# Mutating a minibinder against BtsR

The target is the transcriptional regulatory protein BtsR from Escherichia coli O6:H1.

Target sequence: MIKVLIVDDEPLARENLRVFLQEQSDIEIVGECSNAVEGIGAVHKLRPDVLFLDIQMPRISGLEMVGMLDPEHRPYIVFLTAFDEYAIKAFEEHAFDYLLKPIDEARLEKTLARLRQERSKQDVSLLPENQQALKFIPCTGHSRIYLLQMKDVAFVSSRMSGVYVTSHEGKEGFTELTLRTLESRTPLLRCHRQYLVNLAHLQEIRLEDNGQAELILRNGLTVPVSRRYLKSLKEAIGL

Starting minibinder: HPFDGLSVEELREIFSALRDRFYEVLDKALDARNSGSPEEEAYKAELEEILELMEEVQRAIEAQ

Predicted complex (target, then binder):
């Protein structure tokens, strides 16, 4: 069940969205709020998975509300926006998706399809761990330790010298965590004896005649898939 | 004014086409963001242009 919170100061806008979402068997509307103050409290209390958030609300805008949320427990945000200058400002906030008002049902269906896909990827790796999920990977550089957010991880590789995490920008960092720990405590998927991949960055699977494959990531990097892991990889992406 | 002389029906068709294009470009912008592509900035500029046109069309519809 995907827990949804709706925050919009217009009752008809909330009703229209509610009617559509109630038709979805995998969605539970856990609350509705008419302003940002109620919304901030509801996010904390109800812990929704997804927040549908109107931008133009009196006193505290949806953009301001996002800045007041706990970043460690922030839901996926879908902004509801008019087609004016505030839509561009909303895009700068890096939300999950953006819906122009009045809401187009075909677009909303696509938003939900993307949301379901993202939750499936994360849930596949995390369900056995239930409370031990890592939000970041600690990496060591020259005279520093830094935390690489899971969304920025492209893949992990094991070498003779240790375990290395490669970001979506192509930068490598050494980690003291093992592939086994990362596999069990993160959404990363084992695709090779020596590799874990983040499916969120996957663009293409190139199949080879010998039963092996290559993953082409959105940043152009490639990751090998051994024959042993190809079946589970296909199942993880719905093949 | 680029929308002068168009019927409300013609204006609504243009608005619908602009909305479809907005979402097409939005998807490209989000893909570029998620991959760290520098193309995101070009897509953001295009989104802004589409929104301005949609606003102009809506005002033309409302003026009738």
């Amino acid at each position: 069940m995907i827990k949804v919170l709706i925050v919009d100061d217009e009752p008809l806008a909330r009703e229209n969205l509610r009617v559509f979402l109630q038709e979805q068997s995998d969605i539970e509307i856990v609350g509705e709020c008419s302003n940002a103050v109620e919304g901030i409290g509801a996010v904390h209390k109800l812990r929704p998975d997804v927040l549908f958030l109107d931008i133009q609300m009196p006193r505290i805008s949806g953009l301001e509300m996002v800045g007041m949320l706990d970043p460690e427990h922030r839901p996926y945000i879908v902004f509801l926006t008019a087609f004016d200058e505030y839509a561009i400002k909303a895009f700068e906030e890096h939300a999950f998706d953006y819906l122009l008002k009045p809401i187009d049902e075909a677009r909303l269906e696509k938003t939900l399809a993307r949301l379901r896909q993202e939750r499936s990827k994360q849930d596949v790796s995390l369900l056995p761990e239930n409370q031990q999920a890592l939000k970041f990977i600690p990496c060591t550089g020259h005279s520093r330790i830094y935390l690489l957010q899971m969304k920025d991880v492209a893949f992990v590789s094991s070498r003779m010298s240790g375990v290395y995490v490669t970001s979506h920008e192509g930068k490598e960092g050494f980690t003291e965590l093992t592939l086994r720990t990362l596999e069990s405590r993160t959404p990363l998927l084992r695709c090779h004896r020596q590799y874990l991949v983040n499916l969120a960055h996957l663009q293409e699977i190139r199949l080879e005649d010998n039963g092996q494959a290559e993953l082409i990531l959105r940043n152009g990097l490639t990751v090998p898939v051994s024959r042993r892991y190809l079946k589970s990889l296909k199942e993880a992406i719905g093949l | 004014h680029p929308f002068d002389g168009l019927s409300v029906e013609e204006l609504r068709e243009i608005f619908s086409a602009l909305r479809d294009r907005f979402y097409e470009v939005l998807d490209k912008a989000l893909d570029a963001r998620n991959s760290g592509s520098p193309e995101e900035e070009a897509y953001k500029a295009e989104l802004e242009e589409i929104l301005e046109l949609m606003e102009e069309v809506q005002r033309a519809i409302e003026a009738q």

All structures and changes in binding described here are computed predictions, and none has been checked by experiment.

## L47M

What happens when Leu47, in the binder's second helix, becomes methionine? Computed binding goes up. Leucine rests against target Phe91, while methionine keeps that contact and also reaches target Ile88. Its longer, more flexible chain probably fits this hydrophobic patch better. Binder Glu40 also gains contact with Phe91. This mutant becomes the incumbent, the design on which further mutations are made.

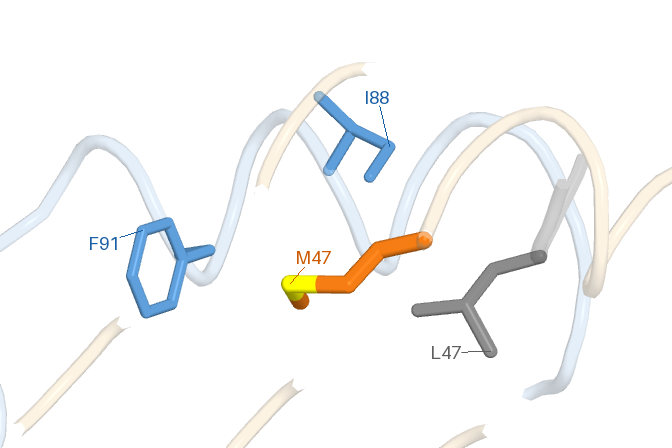
L47M, with the old side chain in gray, the new one in orange, and target Ile88 and Phe91 in blue. These views use one predicted model apiece and draw its polar contacts as dashes; the discussion ignores those that don't recur across predictions.

## E55Q

Does removing the charge from Glu55, in the second helix, matter? The mutant scores level with the incumbent and is not kept. Glutamine still lies against target Phe83 and Asp84, without placing a negative charge beside target Asp84 and Glu85. That relief may be offset elsewhere, since binder Asp27 loses its salt bridge to target Lys110.

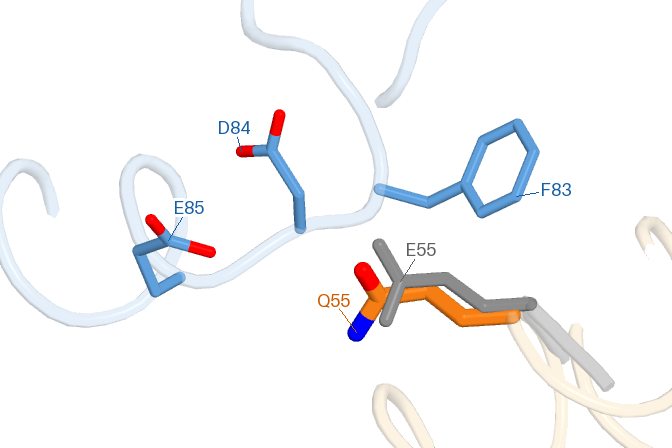
E55Q beside target Phe83, Asp84 and Glu85.

## F15H, L30M and E55Q

How does E55Q fare together with F15H and L30M in the first helix? Predicted binding is essentially unchanged, so the incumbent stays. Binder His15 still meets target Phe83, Met30 adds target Asp97 to leucine's contacts, and Gln55 hydrogen-bonds to the Phe83 backbone. The mutations could each be neutral, or a gain could cancel a loss.

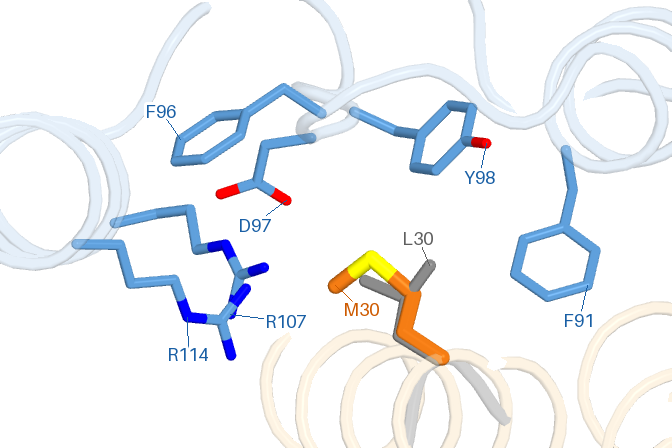
L30M, with the old binder overlaid on the new pose, near target Phe91, Phe96, Asp97, Tyr98, Arg107 and Arg114.

## L51W

What does tryptophan do in place of Leu51, midway along the second helix? It is predicted to diminish binding, and leucine stays. Leucine nestles among target Phe83, Ala87, Ile88 and Leu100. Tryptophan loses Ile88, the binder shifts, and its Ala29, Leu30 and Arg33 all come away from target Phe91. The large ring system seems too bulky for this site.

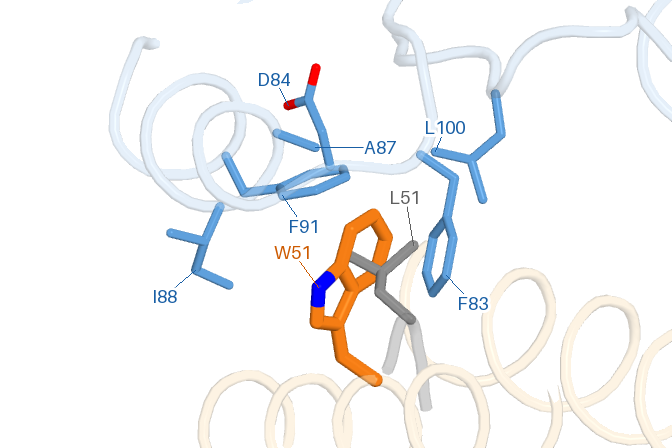
L51W among target Phe83, Asp84, Ala87, Ile88, Phe91 and Leu100.

## S35Q

What if Ser35, at the end of the first helix, becomes glutamine? Computed binding holds steady, and the mutation is set aside. Serine only grazes target Gly141 and Arg144, whereas glutamine hydrogen-bonds to the backbone of target Gly141 and His142. Such peripheral bonds may gain little over the bonds to water that they replace.

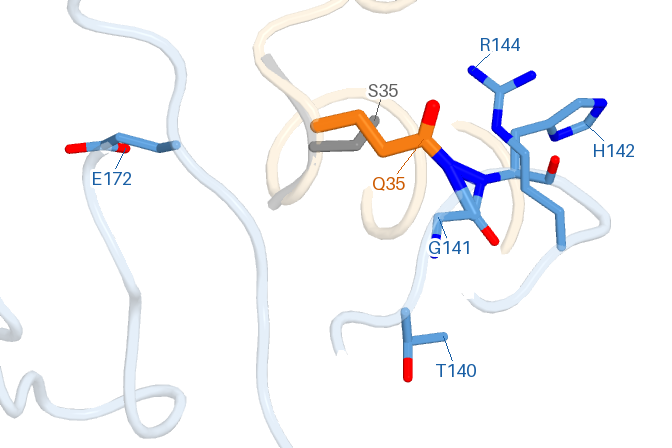
S35Q, with the old binder overlaid on the new pose, near target Thr140, Gly141, His142, Arg144 and Glu172.

## D27Q, R33H and K44V

What follows when D27Q and R33H in the first helix join K44V in the second? The mutant scores far below the incumbent and is dropped. In the incumbent, Asp27 forms salt bridges with target Arg107 and Lys110, Arg33 hydrogen-bonds to target His94, Tyr98 and the Phe91 backbone, and Lys44 leans on that phenylalanine. The mutant cannot be placed reliably on the target. Losing those polar interactions is a plausible cause, but no single mutation can be blamed.

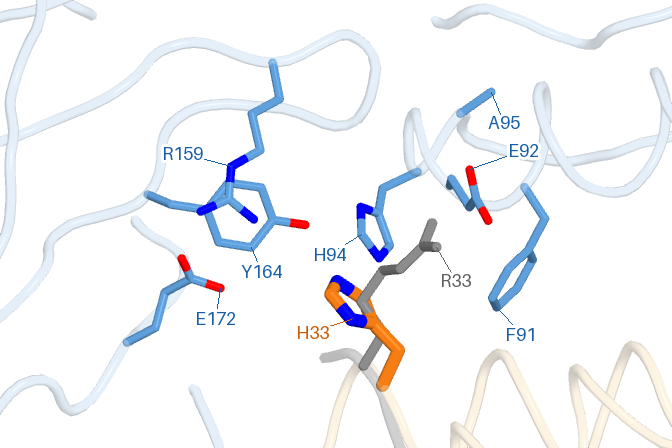
R33H with target Phe91, Glu92, His94, Ala95, Arg159, Tyr164 and Glu172.

## K28A

Does trimming Lys28 in the first helix to alanine have an effect? The prediction stays about the same, and lysine is retained. Neither residue makes a lasting contact with the target, which probably explains the indifference.

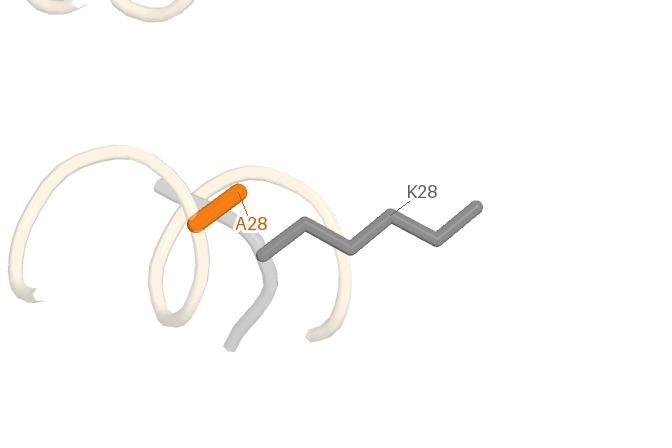
K28A, with no target residue close enough to draw.

## Y23V

How does valine compare with Tyr23 in the first helix? Y23V is predicted to destabilize the complex severely and is discarded. Tyrosine lies against target Leu100 and Arg107 and hydrogen-bonds to the Leu100 backbone. No dependable arrangement emerges with valine, whose short side chain presumably supplies neither the reach nor the hydrogen bond.

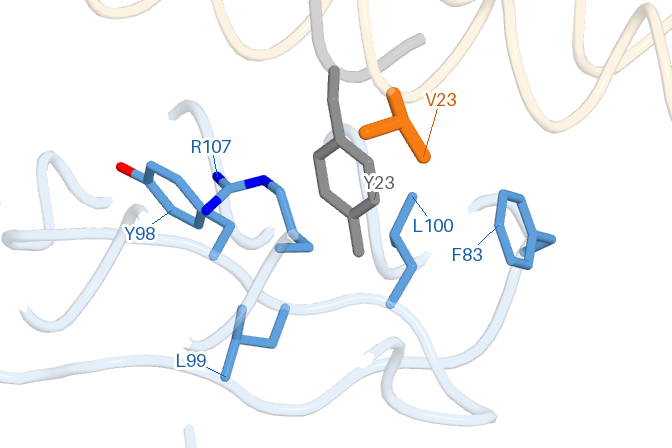
Y23V with target Phe83, Tyr98, Leu99, Leu100 and Arg107.

## R33S, S35N and K44A

What do R33S and S35N, late in the first helix, do alongside K44A in the second? Computed binding goes down, so none is kept. Binder Ser33 loses arginine's hydrogen bonds and only brushes target His94, Thr178 and Arg180. The binder moves, with Asn35 making a backbone hydrogen bond to target Ser158 and Ala44 still touching target Phe91. Both mutants lacking Arg33 have fared poorly, which suggests that it matters, although neither isolates it.

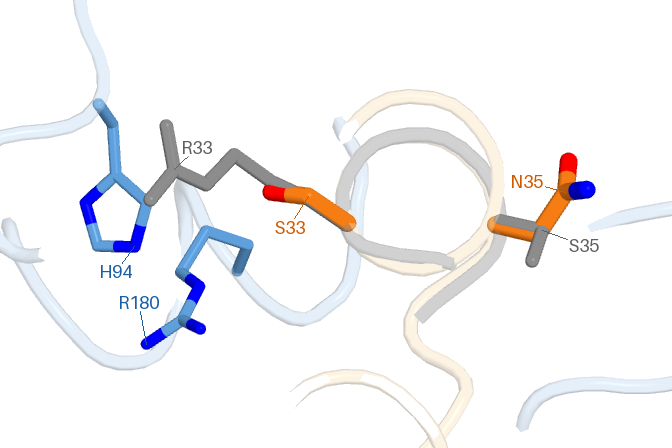
R33S and S35N, with the old binder overlaid on the new pose, near target His94 and Arg180.

## Y23I

What about isoleucine in place of binder Tyr23? Predicted binding falls sharply, and tyrosine stays. As with valine, the binder finds no reliable placement. Hydrophobicity alone appears insufficient to replace the ring that meets target Leu100 and Arg107 and the hydroxyl that can bond to the target's backbone.

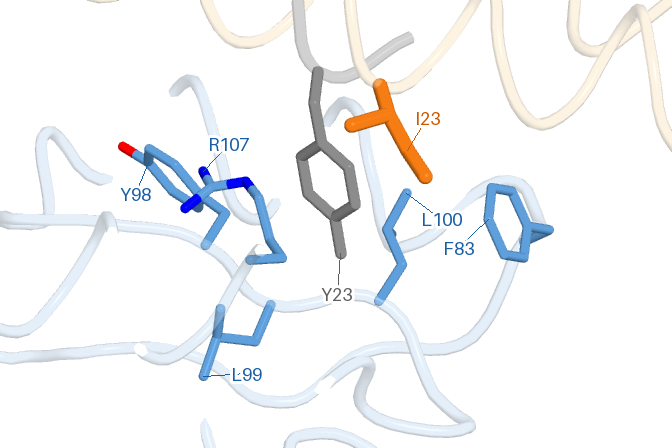
Y23I with target Phe83, Tyr98, Leu99, Leu100 and Arg107.

## L30M

What does L30M, in the first helix, do on its own? It is predicted to boost binding, and it joins L47M in the incumbent. Both side chains touch target Phe91 and Tyr98, so the contacts do not explain the gain, though flexible methionine may settle better against the rings. In the earlier combination, F15H or E55Q may have masked this benefit.

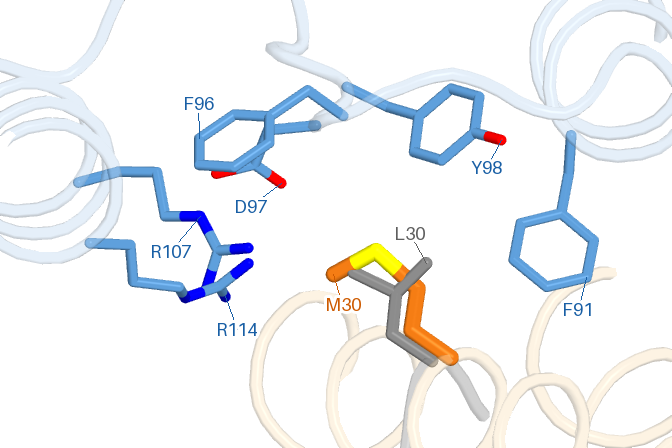
L30M near target Phe91, Phe96, Asp97, Tyr98, Arg107 and Arg114.

## M54Y

How does the complex respond when Met54 in the second helix becomes tyrosine? The mutant scores below the incumbent and is rejected. Methionine spans target Phe83 and Leu100, but tyrosine meets only Phe83. Binder Phe15 also loses Phe83, and binder Arg19 gives up its salt bridge to target Asp104. The rigid ring probably disturbs the packing around it.

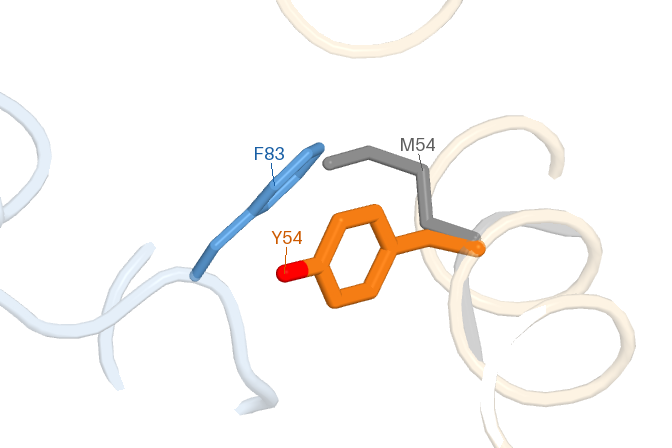
M54Y, with the old binder overlaid on the new pose, beside target Phe83.

## D27A

What is the effect of turning Asp27 in the first helix into alanine? The mutation is predicted to destabilize the complex, so aspartate remains. Its carboxylate pairs with target Arg107, Lys110 and Arg114, while alanine has no persistent contact. Attraction to this basic cluster apparently outweighs any repulsion from nearby target Asp97.

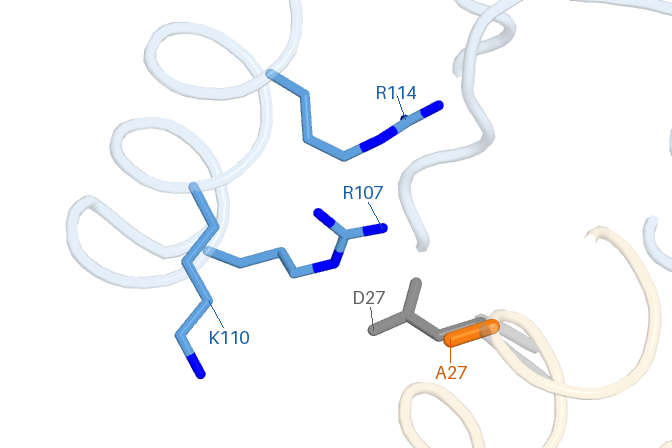
D27A facing target Arg107, Lys110 and Arg114.

## A45Q

Does glutamine in place of Ala45, in the second helix, change anything? Computed binding hardly moves, and the incumbent stands. Neither side chain engages the target consistently, so the added amide probably has little to offer.

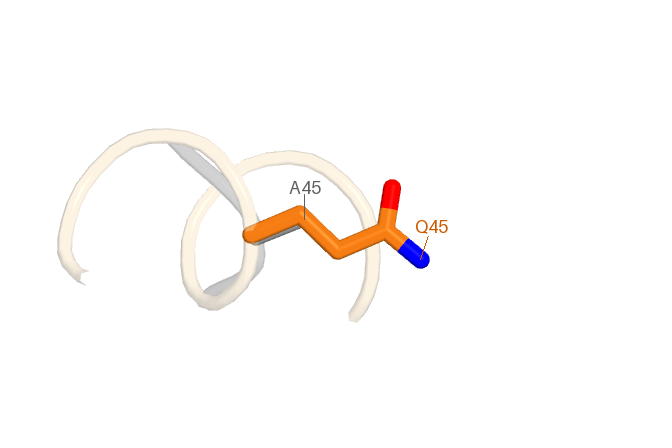
A45Q, with no target residue near enough to show.

## E48M

What comes of exchanging Glu48 in the second helix for methionine? The mutant roughly ties with the incumbent and is not carried forward. Methionine keeps the contact with target Ile88 and adds target Glu85. However, salt bridges from binder Lys44 to target Glu92 and from binder Asp27 to target Arg114 disappear, perhaps cancelling the extra packing.

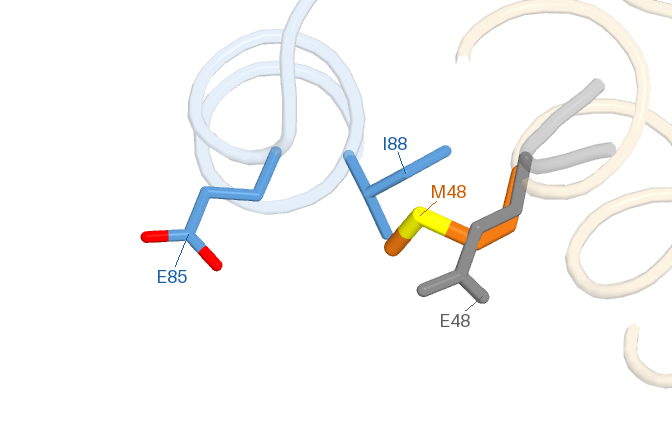
E48M beside target Glu85 and Ile88.

## A29Y

What happens if Ala29 in the first helix grows into tyrosine? A29Y is predicted to diminish binding, and alanine is kept. Tyrosine still touches target Phe91 and adds a hydrogen bond to its backbone, but binder Met30 and Arg33 lose their packing against that residue. The larger side chain seems to gain its contact at its neighbors' expense.

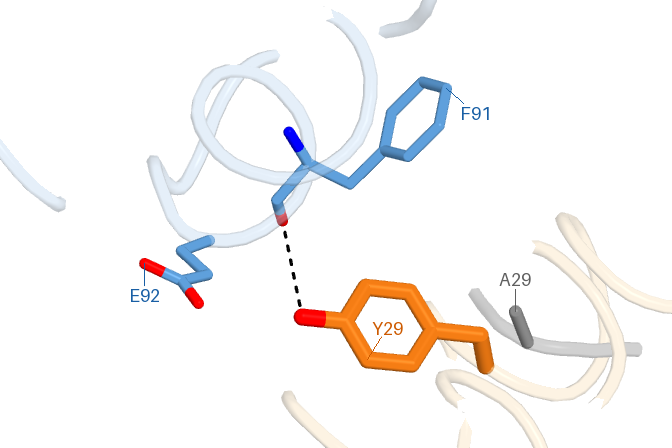
A29Y beside target Phe91 and Glu92.

## S16A, F22Y and E55Q

How do S16A and F22Y in the first helix combine with E55Q in the second? Together they are predicted to stabilize the complex, and all three enter the incumbent. Binder position 16 has no regular target contact before or after. Tyr22 lies against target Leu100 as phenylalanine did, and Gln55 removes a negative charge near target Asp84 and Glu85. E55Q alone was neutral in an earlier design, and this mutant cannot show which mutation is responsible.

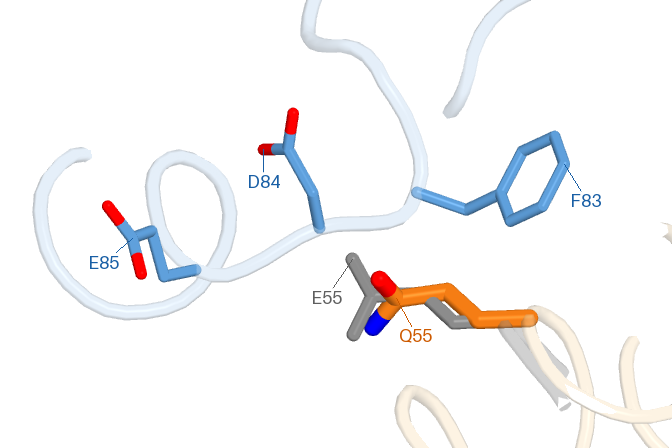
E55Q near target Phe83, Asp84 and Glu85.

## F15L, E48Y and L51V

What results from F15L in the first helix with E48Y and L51V in the second? Computed binding drops, leaving the incumbent in place. Binder Leu15 scarcely reaches target Phe83, while Tyr48 keeps the contact with target Ile88. Val51 touches target Phe83 and Asp84 but loses Ala87, Ile88 and Leu100. Thinner hydrophobic packing is a likely cause, though the individual effects cannot be separated.

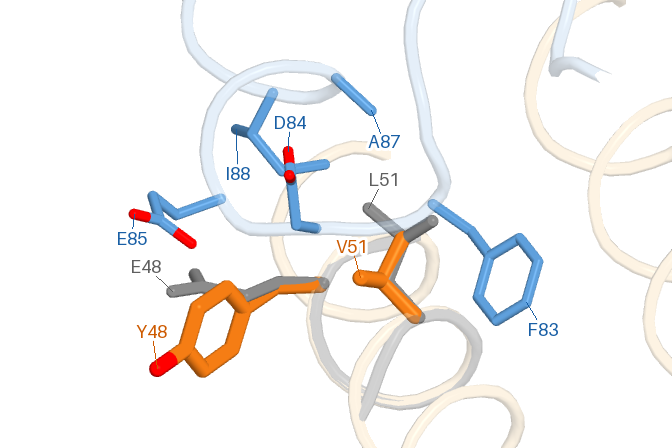
L51V and E48Y, with the old binder overlaid on the new pose, near target Phe83, Asp84, Glu85, Ala87 and Ile88.

## Y22F

What if binder Tyr22 alone returns to phenylalanine? This mutant scores below the incumbent, so tyrosine stays. The comparison isolates the hydroxyl and suggests that F22Y contributed to the earlier gain. Both rings contact target Leu100, so the local contacts do not explain the difference, although binder Asp27 loses its salt bridge to target Lys110.

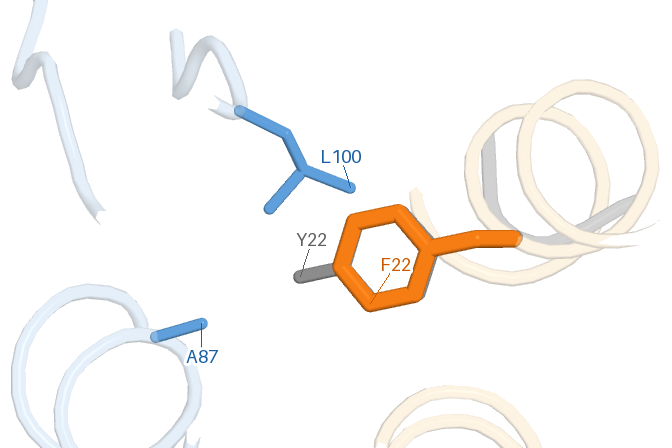
Y22F near target Ala87 and Leu100.

## The final design and what BtsR asks of a binder

The best design carries S16A, F22Y, L30M, L47M and E55Q. Its predicted binding is far above that of the starting design, and its interface is modelled with confidence.

Final sequence: HPFDGLSVEELREIFAALRDRYYEVLDKAMDARNSGSPEEEAYKAEMEEILELMQEVQRAIEAQ

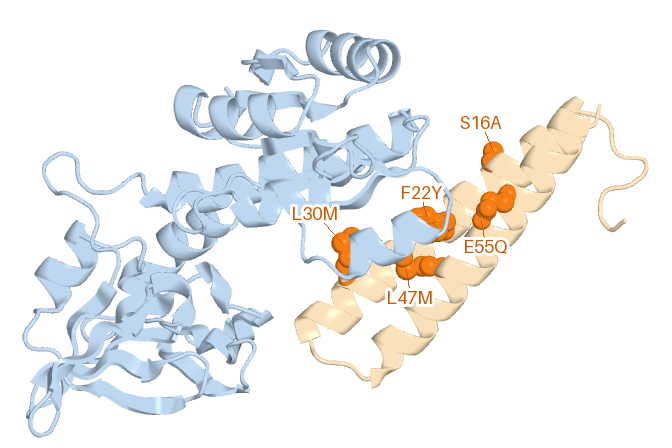
The final complex, with the target in pale blue, the binder in pale orange and the side chains that differ from the start as orange spheres.

The predictions favor two helices covering the target's hydrophobic surface at Phe83, Ile88, Phe91, Tyr98 and Leu100. On the binder, that means flexible methionines at 30, 47 and 54, leucine at 51 and a small alanine at 29. Tyrosine is preferred to phenylalanine at 22, and an aromatic ring at 15 may help cover target Phe83.

They also favor well-placed polar groups. Binder Tyr23 bonds to the backbone of target Leu100, and binder Asp27 faces the basic cluster around target Arg107 and Lys110. Binder Arg33, which bonds to target Tyr98 and the Phe91 backbone, probably belongs with them, though it was only changed alongside other residues.

The changes to avoid, by these predictions, are branched aliphatic residues at binder position 23, loss of the carboxylate at 27, and bulky aromatics at 29, 51 or 54. The single mutations tried at 28, 35, 45, 48 and 55 make little difference to computed binding, even when they add contacts or relieve a charge repulsion.